The target was ribosomal RNA large subunit methyltransferase H from Desulfurobacteriaceae.

Target sequence: MKIRIVAVGKISTILKEAQEHYLQKLRILEIVEVKKQRTKEDEGKKLLEKAKGYIVALDERGREMTSKEFASFLQKHPFITFIIGGADGLSEEVREKSNFLLSLSKFTLQHDIARIVLLEQIYRADQIIKGTPYHRD

Starting binder sequence: QSFMEELLRFMSSGNSPEAIIYMLQYYYDRVRENGGEAAREAEEEEEEDYELDEDGDVRVYTPEAVRRRRAAQ

Here is the predicted structure of the unmutated complex.
């Protein structure tokens, strides 16, 4: 199981240590940052260029999963790319070319916060798979 | 060392995803409200834990780069 996160722009320095915290815990994961573009359509093209395997776009209108459902979902795919749009959101092309639209929360999340939340959810799923007591029902 | 460390401990303690989201948003908003220093630090800080592709367009963060950086501290 390998995971790529493709996101627009640098993470805020406010959240950099949180990102590093999860990166060092998740040997199966890499983060790819593409440069901001003038339009979300151009950003979408850059995001899709770096996506491989099964493509999951983070979308507030997407489907929600429980942590156990997410763990099972990750196990079904040998390589997953998560796409996180920039401040202007996802282009229609990204939505159309993604295999799945995922919602992390009923709340709208700032894109840098969404990245950290995704990292924590992947870590939680990894712990569920390993059978550790981290996740509590 | 302080609030970020407490946040990371909270996130690692098996709290619900909803609680973690709330605490992340609270932390982020609080630091942004202290504003000018955080914004300036964001502009001045350069990330070196990544690799660029042949075109120089992409930053890549790997677990190895992060571990090397922490080990050197």
């Amino acid at each position: 199981m390998k995971i790529r996160i493709v996101a627009v722009g640098k993470i805020s320095t406010i959240l950099k240590e949180a990102q590093e915290h999860y990166l060092q815990k998740l040997r199966i994961l890499e983060i790819v940052e593409v440069k901001k573009q003038r339009t979300k359509e151009d950003e979408g093209k850059k995001l899709l260029e770096k996506a491989k395997g099964y493509i999951v776009a983070l979308d507030e209108r997407g489907r929600e999963m429980t942590s156990k459902e997410f763990a099972s979902f990750l196990q079904k795919h040998p390589f997953i790319t998560f796409i996180i749009g920039g401040a202007d959101g996802l282009s229609e092309e990204v939505r159309e070319k993604s295999n799945f639209l995922l919602s992390l929360s009923k709340f709208t999340l700032q894109h840098d916060i969404a990245r950290i939340v995704l990292l924590e959810q992947i870590y939680r799923a990894d712990q569920i798979i390993k059978g550790t007591p981290y996740h509590r029902d | 060392q302080s609030f970020m460390e407490e946040l990371l401990r909270f996130m690692s303690s098996g709290n619900s995803p909803e609680a973690i989201i709330y605490m992340l948003q609270y932390y982020y908003d609080r630091v942004r409200e202290n504003g000018g220093e955080a914004a300036r630090e964001a502009e001045e800080e350069e990330e070196e834990d990544y690799e660029l592709d042949e075109d120089g367009d992409v930053r890549v963060y790997t677990p190895e780069a992060v571990r090397r950086r922490r080990a050197a501290q």

Every structure and binding outcome here came from computation, and none was measured.

The first mutant combined E45F and V58T, and predicted affinity fell relative to the starting binder. E45 had only grazed target K10 and T13, while V58 had rested against target K50. The mutant could not be placed reliably, so its contacts offered no explanation.

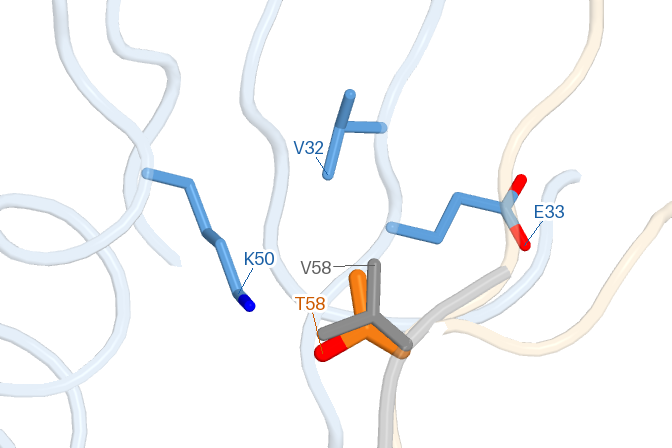
V58T near target V32, E33 and K50, with the old side chain in gray, the new one in orange and target residues in blue. Here and below, any dashes link polar atoms that lie close in one sampled model; some don't hold up in repeat predictions, and the text doesn't count them.

R40E left predicted binding essentially unchanged. Neither arginine nor glutamate kept a steady contact with the target from this spot on helix 2, which probably explained why reversing the charge mattered so little. The starting binder remained the current lead.

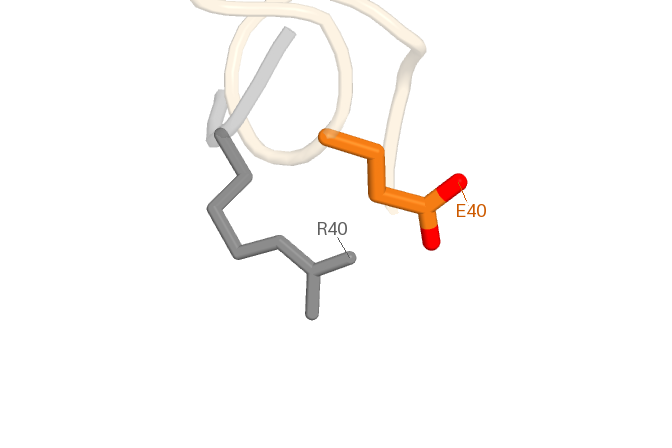
R40E, with no target residue close enough to be drawn.

With Y28D and A42L, the modelled interface deteriorated sharply. Y28 had nestled against target I14, L15, Q110 and I113, whereas A42 had merely brushed target T13. No dependable pose emerged, but a short, charged aspartate seemed a poor substitute for a ring on that largely hydrophobic patch.

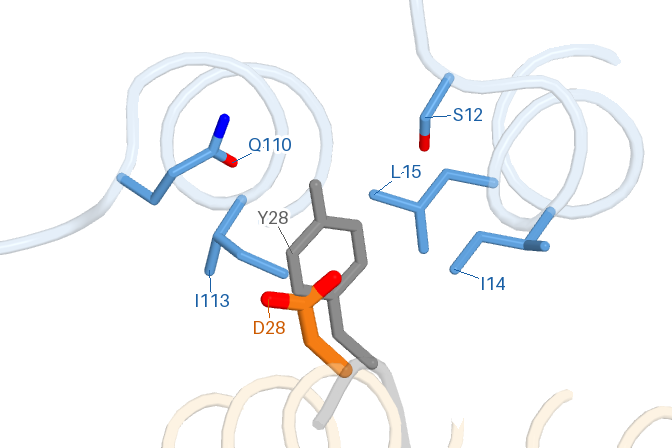
Y28D beside target I14, L15, Q110 and I113.

L8M paired with A42L was predicted to weaken binding greatly. L8 had lain against target E17, A18 and H21, and the mutant's placement was uncertain. Two large losses now shared A42L, casting suspicion on the bulkier leucine, although neither isolated it.

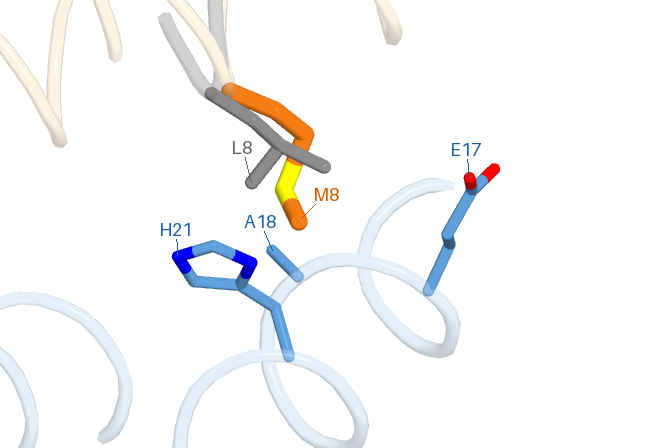
L8M next to target E17, A18 and H21.

The E45D and G56W mutant underperformed in silico. Both positions had been peripheral, with E45 skimming target K10 and T13 and G56 just reaching target K35. Tryptophan may have strained a loop that relied on glycine's flexibility, but there was no trustworthy pose to confirm this.

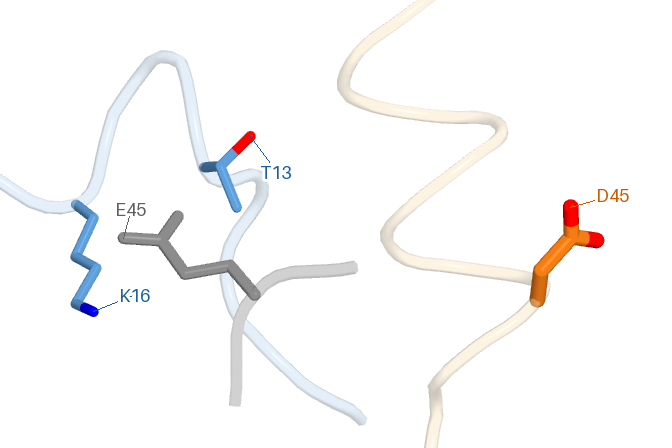
E45D near target T13 and K16, with the mutant laid onto the earlier design's pose.

P17D and Y28F together sent predicted affinity steeply down. P17 had sat against target Q121 and R124, and the new contacts could not be assigned. Phenylalanine kept the ring of Y28 but lacked its hydroxyl, while aspartate put a charge in place of a rigid proline. Either change could have been responsible.

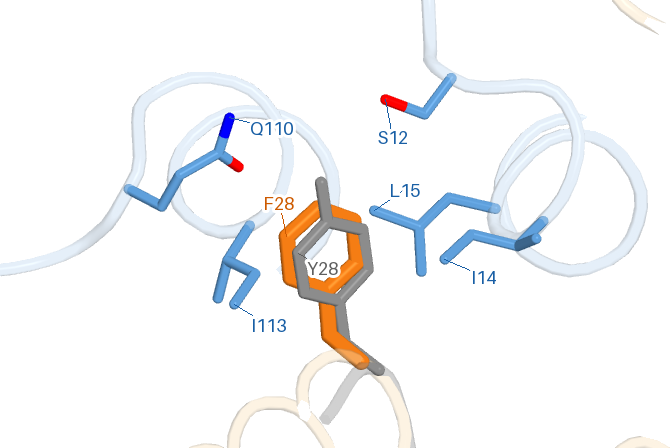
Y28F among target I14, L15, Q110 and I113.

Combining Y28N with Y61E was expected to hurt badly. Y61 had paired its backbone with target I31, leaned on target I31 and E33, and hydrogen-bonded to the latter. The mutant had no reliable pose, but it plausibly suffered from losing two aromatic rings and bringing a negative charge toward target E33.

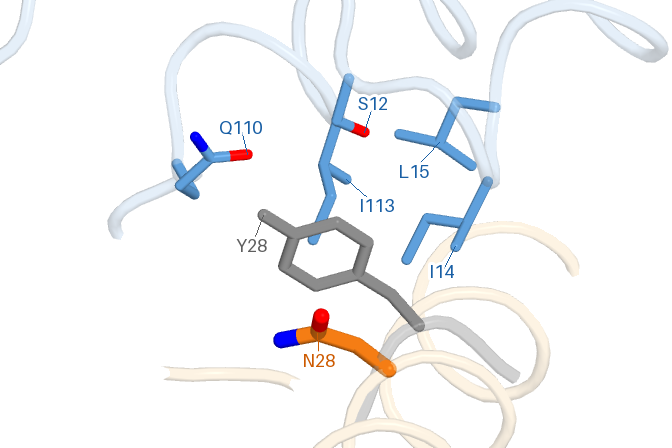
Y28N alongside target I14, L15, Q110 and I113.

S16T with L24F underperformed by a wide margin in silico. S16 had hardly touched target R124, while L24 had packed against target I116. Phenylalanine may have been too bulky for the leucine's place, though an uncertain pose and the accompanying mutation left that a guess.

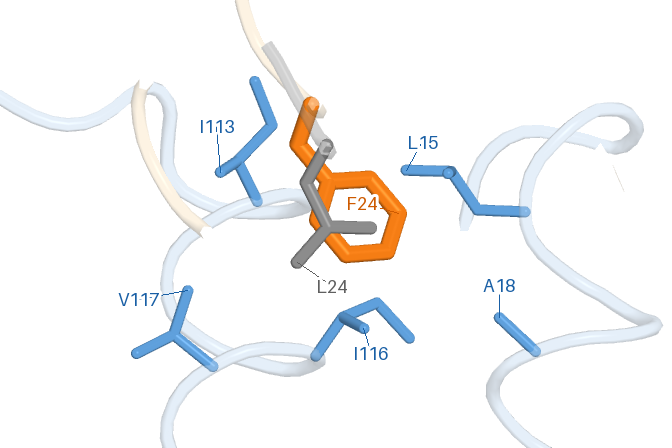
L24F amid target L15, A18, I113, I116 and V117.

T62S made no real difference to predicted affinity. Neither threonine nor serine engaged the target consistently in this pose, so the missing methyl group apparently cost little. Binder R32 picked up a contact with target I14, but the mutation was not retained.

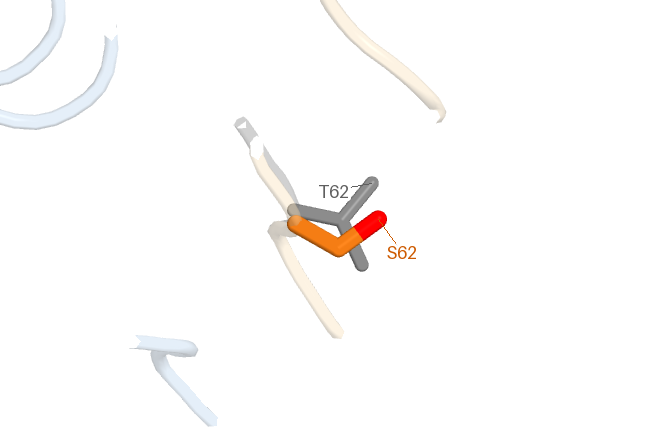
T62S, with no target residue near enough to show.

The modelled interface deteriorated with Y28H and R67K. R67 had hydrogen-bonded to the backbone of target Q24 and lain against target R27 despite their like charges. The new contacts were unclear. Lysine's shorter reach might have mattered, as might histidine's smaller, more polar ring facing target I14 and L15.

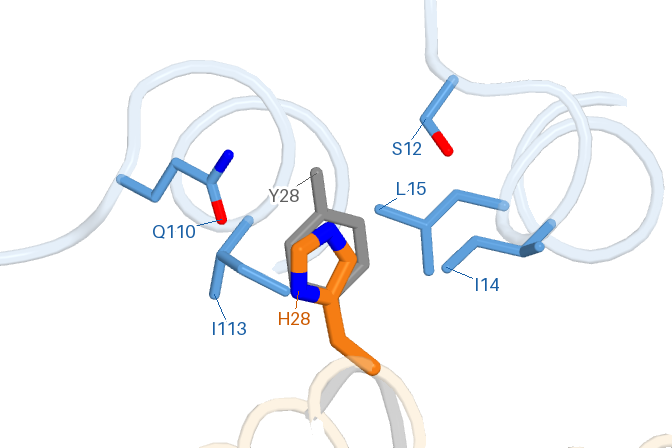
Y28H by target I14, L15, Q110 and I113.

R40E returned alongside V60I, and predicted affinity rose. V60 had only skirted target E30, I31 and V32, but the pose shifted and I60 formed a backbone hydrogen bond with target I31. Binder R59 lost its backbone pairing with target E33, while binder D55 gained a salt bridge to target K50. Since R40E alone had been neutral and still made no steady contact, V60I was the likelier cause. Its larger, strand-friendly side chain perhaps favored a new alignment of the two strands. This mutant became the current lead, carrying both mutations forward.

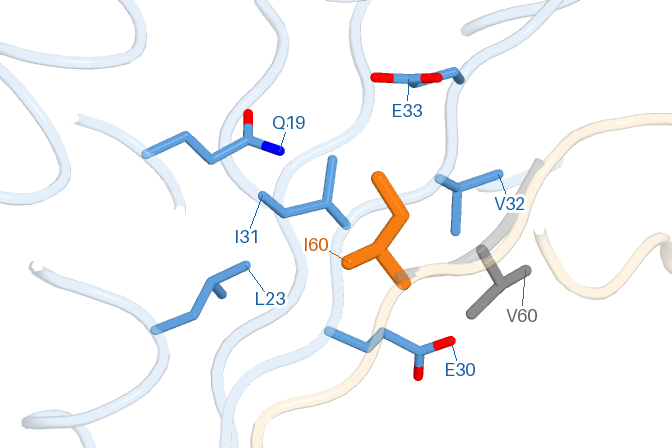
V60I near target L23, E30, I31, V32 and E33.

Adding S12R and R59Y was predicted to weaken binding severely. S12 had hydrogen-bonded to target H21. R59, though close to the positive target residues R4 and K50, had formed a salt bridge with target E30 and rested on target V32. No convincing pose was found, but tyrosine could not supply that salt bridge, and arginine at position 12 may have been repelled by target K25.

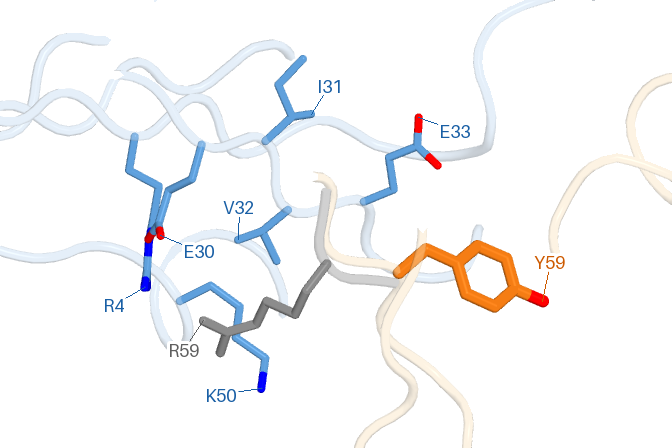
R59Y with target R4, E30, V32 and K50.

S12D on its own outperformed the current lead in silico. Aspartate preserved the hydrogen bond to target H21 and added a salt bridge to target K25, while binder M11 gained a contact with target E120. A short acidic side chain seemed well suited to accepting the hydrogen bond while complementing the lysine's charge. S12D joined the current lead.

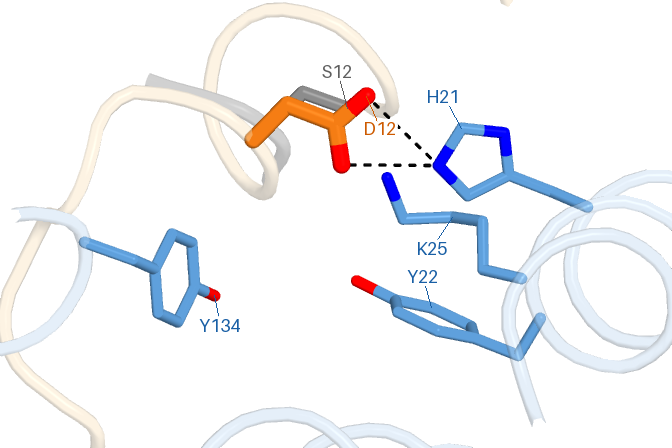
S12D beside target H21, Y22, K25 and Y134.

Predicted affinity plunged with G14Y and P17A. G14 had sat in a loop at the fringe of target Y134 and R136, and P17 had pressed against target R124. The mutant's contacts could not be resolved. Glycine and proline both have unusual backbone preferences, so replacing them may have disturbed the turn into helix 2.

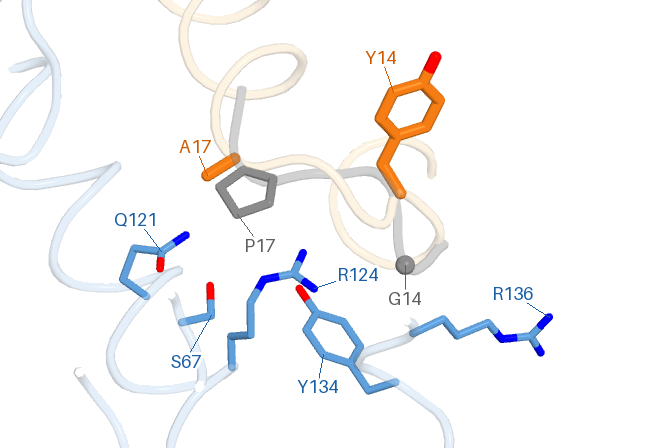
G14Y and P17A near target Q121, R124, Y134 and R136.

With P63A and A65L, the modelled interface improved. Both helix 3 positions had previously made only glancing contacts. A63 now packed against target Q24 and formed a backbone hydrogen bond with target L23, probably because alanine has the amide hydrogen that proline lacks. L65 reached target I28, a natural hydrophobic partner. Their contributions could not be separated, and both entered the current lead.

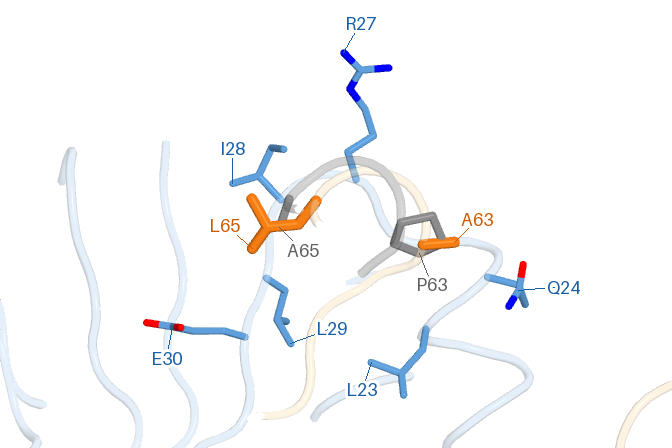
P63A and A65L alongside target L23, Q24, R27 and I28.

The pair V58T and T62S was expected to hurt binding greatly. V58 had packed against target E33 and paired with its backbone, whereas T58 lay against target K50 instead. T62 had by now settled among target L23, L26, R27 and L29, hydrogen-bonding to the backbones of the last two, but S62 scarcely reached target L23 and L29. A swap that was harmless in the starting pose may have become costly in this one, although V58T could also have contributed.

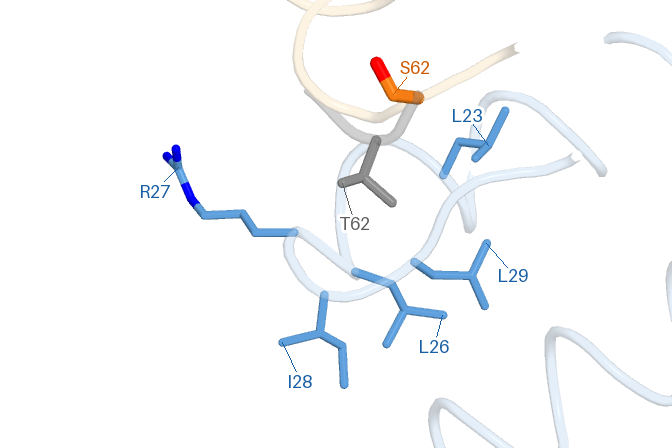
T62S among target L23, L26, R27 and L29.

P17T with V58T lowered predicted affinity. T17 traded proline's packing against target R124 for a hydrogen bond to target Q121, and T58 again left target E33 for K50. Binder D12 also lost its salt bridge to target K25. The new hydrogen bond apparently did not make up for these losses.

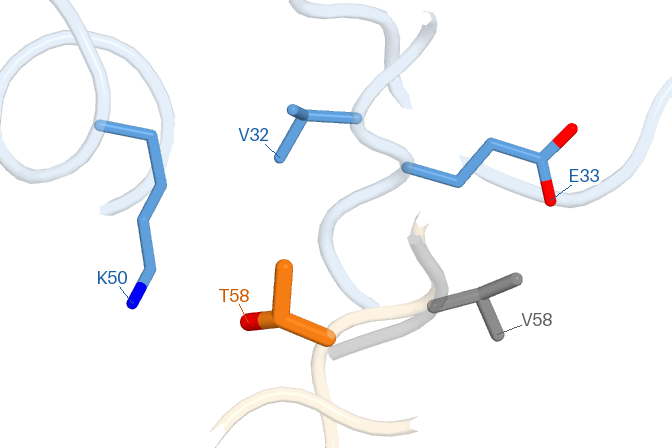
V58T next to target V32, E33 and K50.

R32E together with V58T was predicted to weaken binding. R32 had leaned on target I14, which the shorter glutamate only grazed. T58 once more gave up the backbone pairing with target E33, and binder D57 lost its packing against target V34 and K50. The recurring pattern suggested that a hydroxyl in place of a valine methyl unsettled the strand, though V58T was never tested alone.

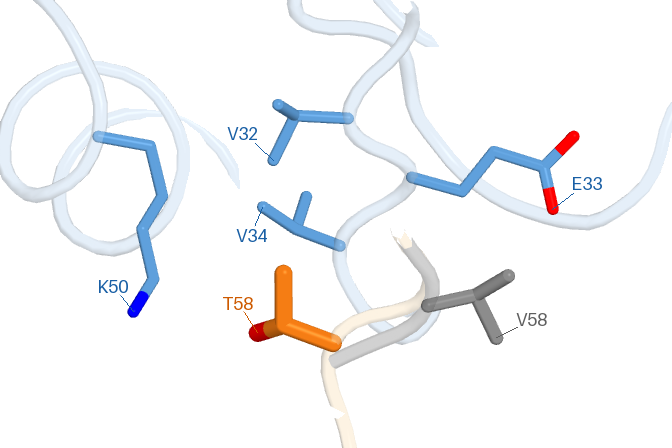
V58T near target V32, E33, V34 and K50.

The best design overall carried S12D, R40E, V60I, P63A and A65L. It far outperformed the starting binder in silico, and its interface was predicted with confidence.

Final binder sequence: QSFMEELLRFMDSGNSPEAIIYMLQYYYDRVRENGGEAAEEAEEEEEEDYELDEDGDVRIYTAELVRRRRAAQ

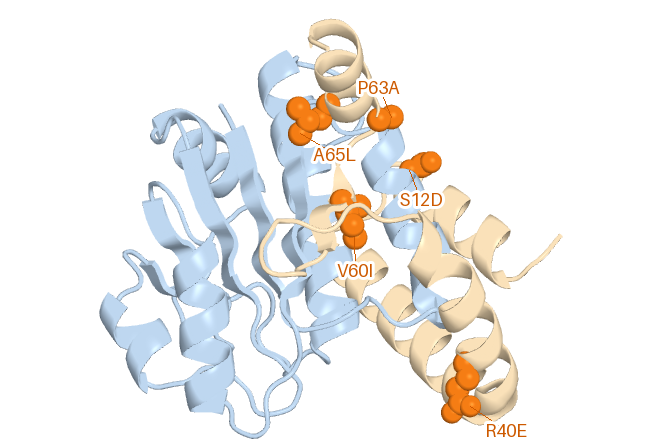
The final complex, with the target in pale blue, the binder in pale orange and side chains that differ from the start as orange spheres.

Against this target, the predictions favored a binder with a hydrophobic helical face and a paired strand. On the helices, binder M4, L8 and M11 covered target A18, H21 and Y22, while binder I21, L24 and Y28 met target V117, I116 and the patch around I14. A short acid at binder position 12 suited target H21 and K25.

Along the strand, the models preferred binder V58 and I60, both nonpolar and branched, paired with the backbone of target E33 and I31. Aspartates in the preceding loop faced target K50. Beyond the strand, the favored arrangement had T62 bonding to the target backbone, a residue with a free amide hydrogen at 63, and a hydrophobic side chain at 65 against target I28.

The predictions argued against threonine at binder position 58, leucine at 42, and replacing P17 or Y28. Each of those warnings came from double mutants, however, so the blame on any single mutation remained an inference.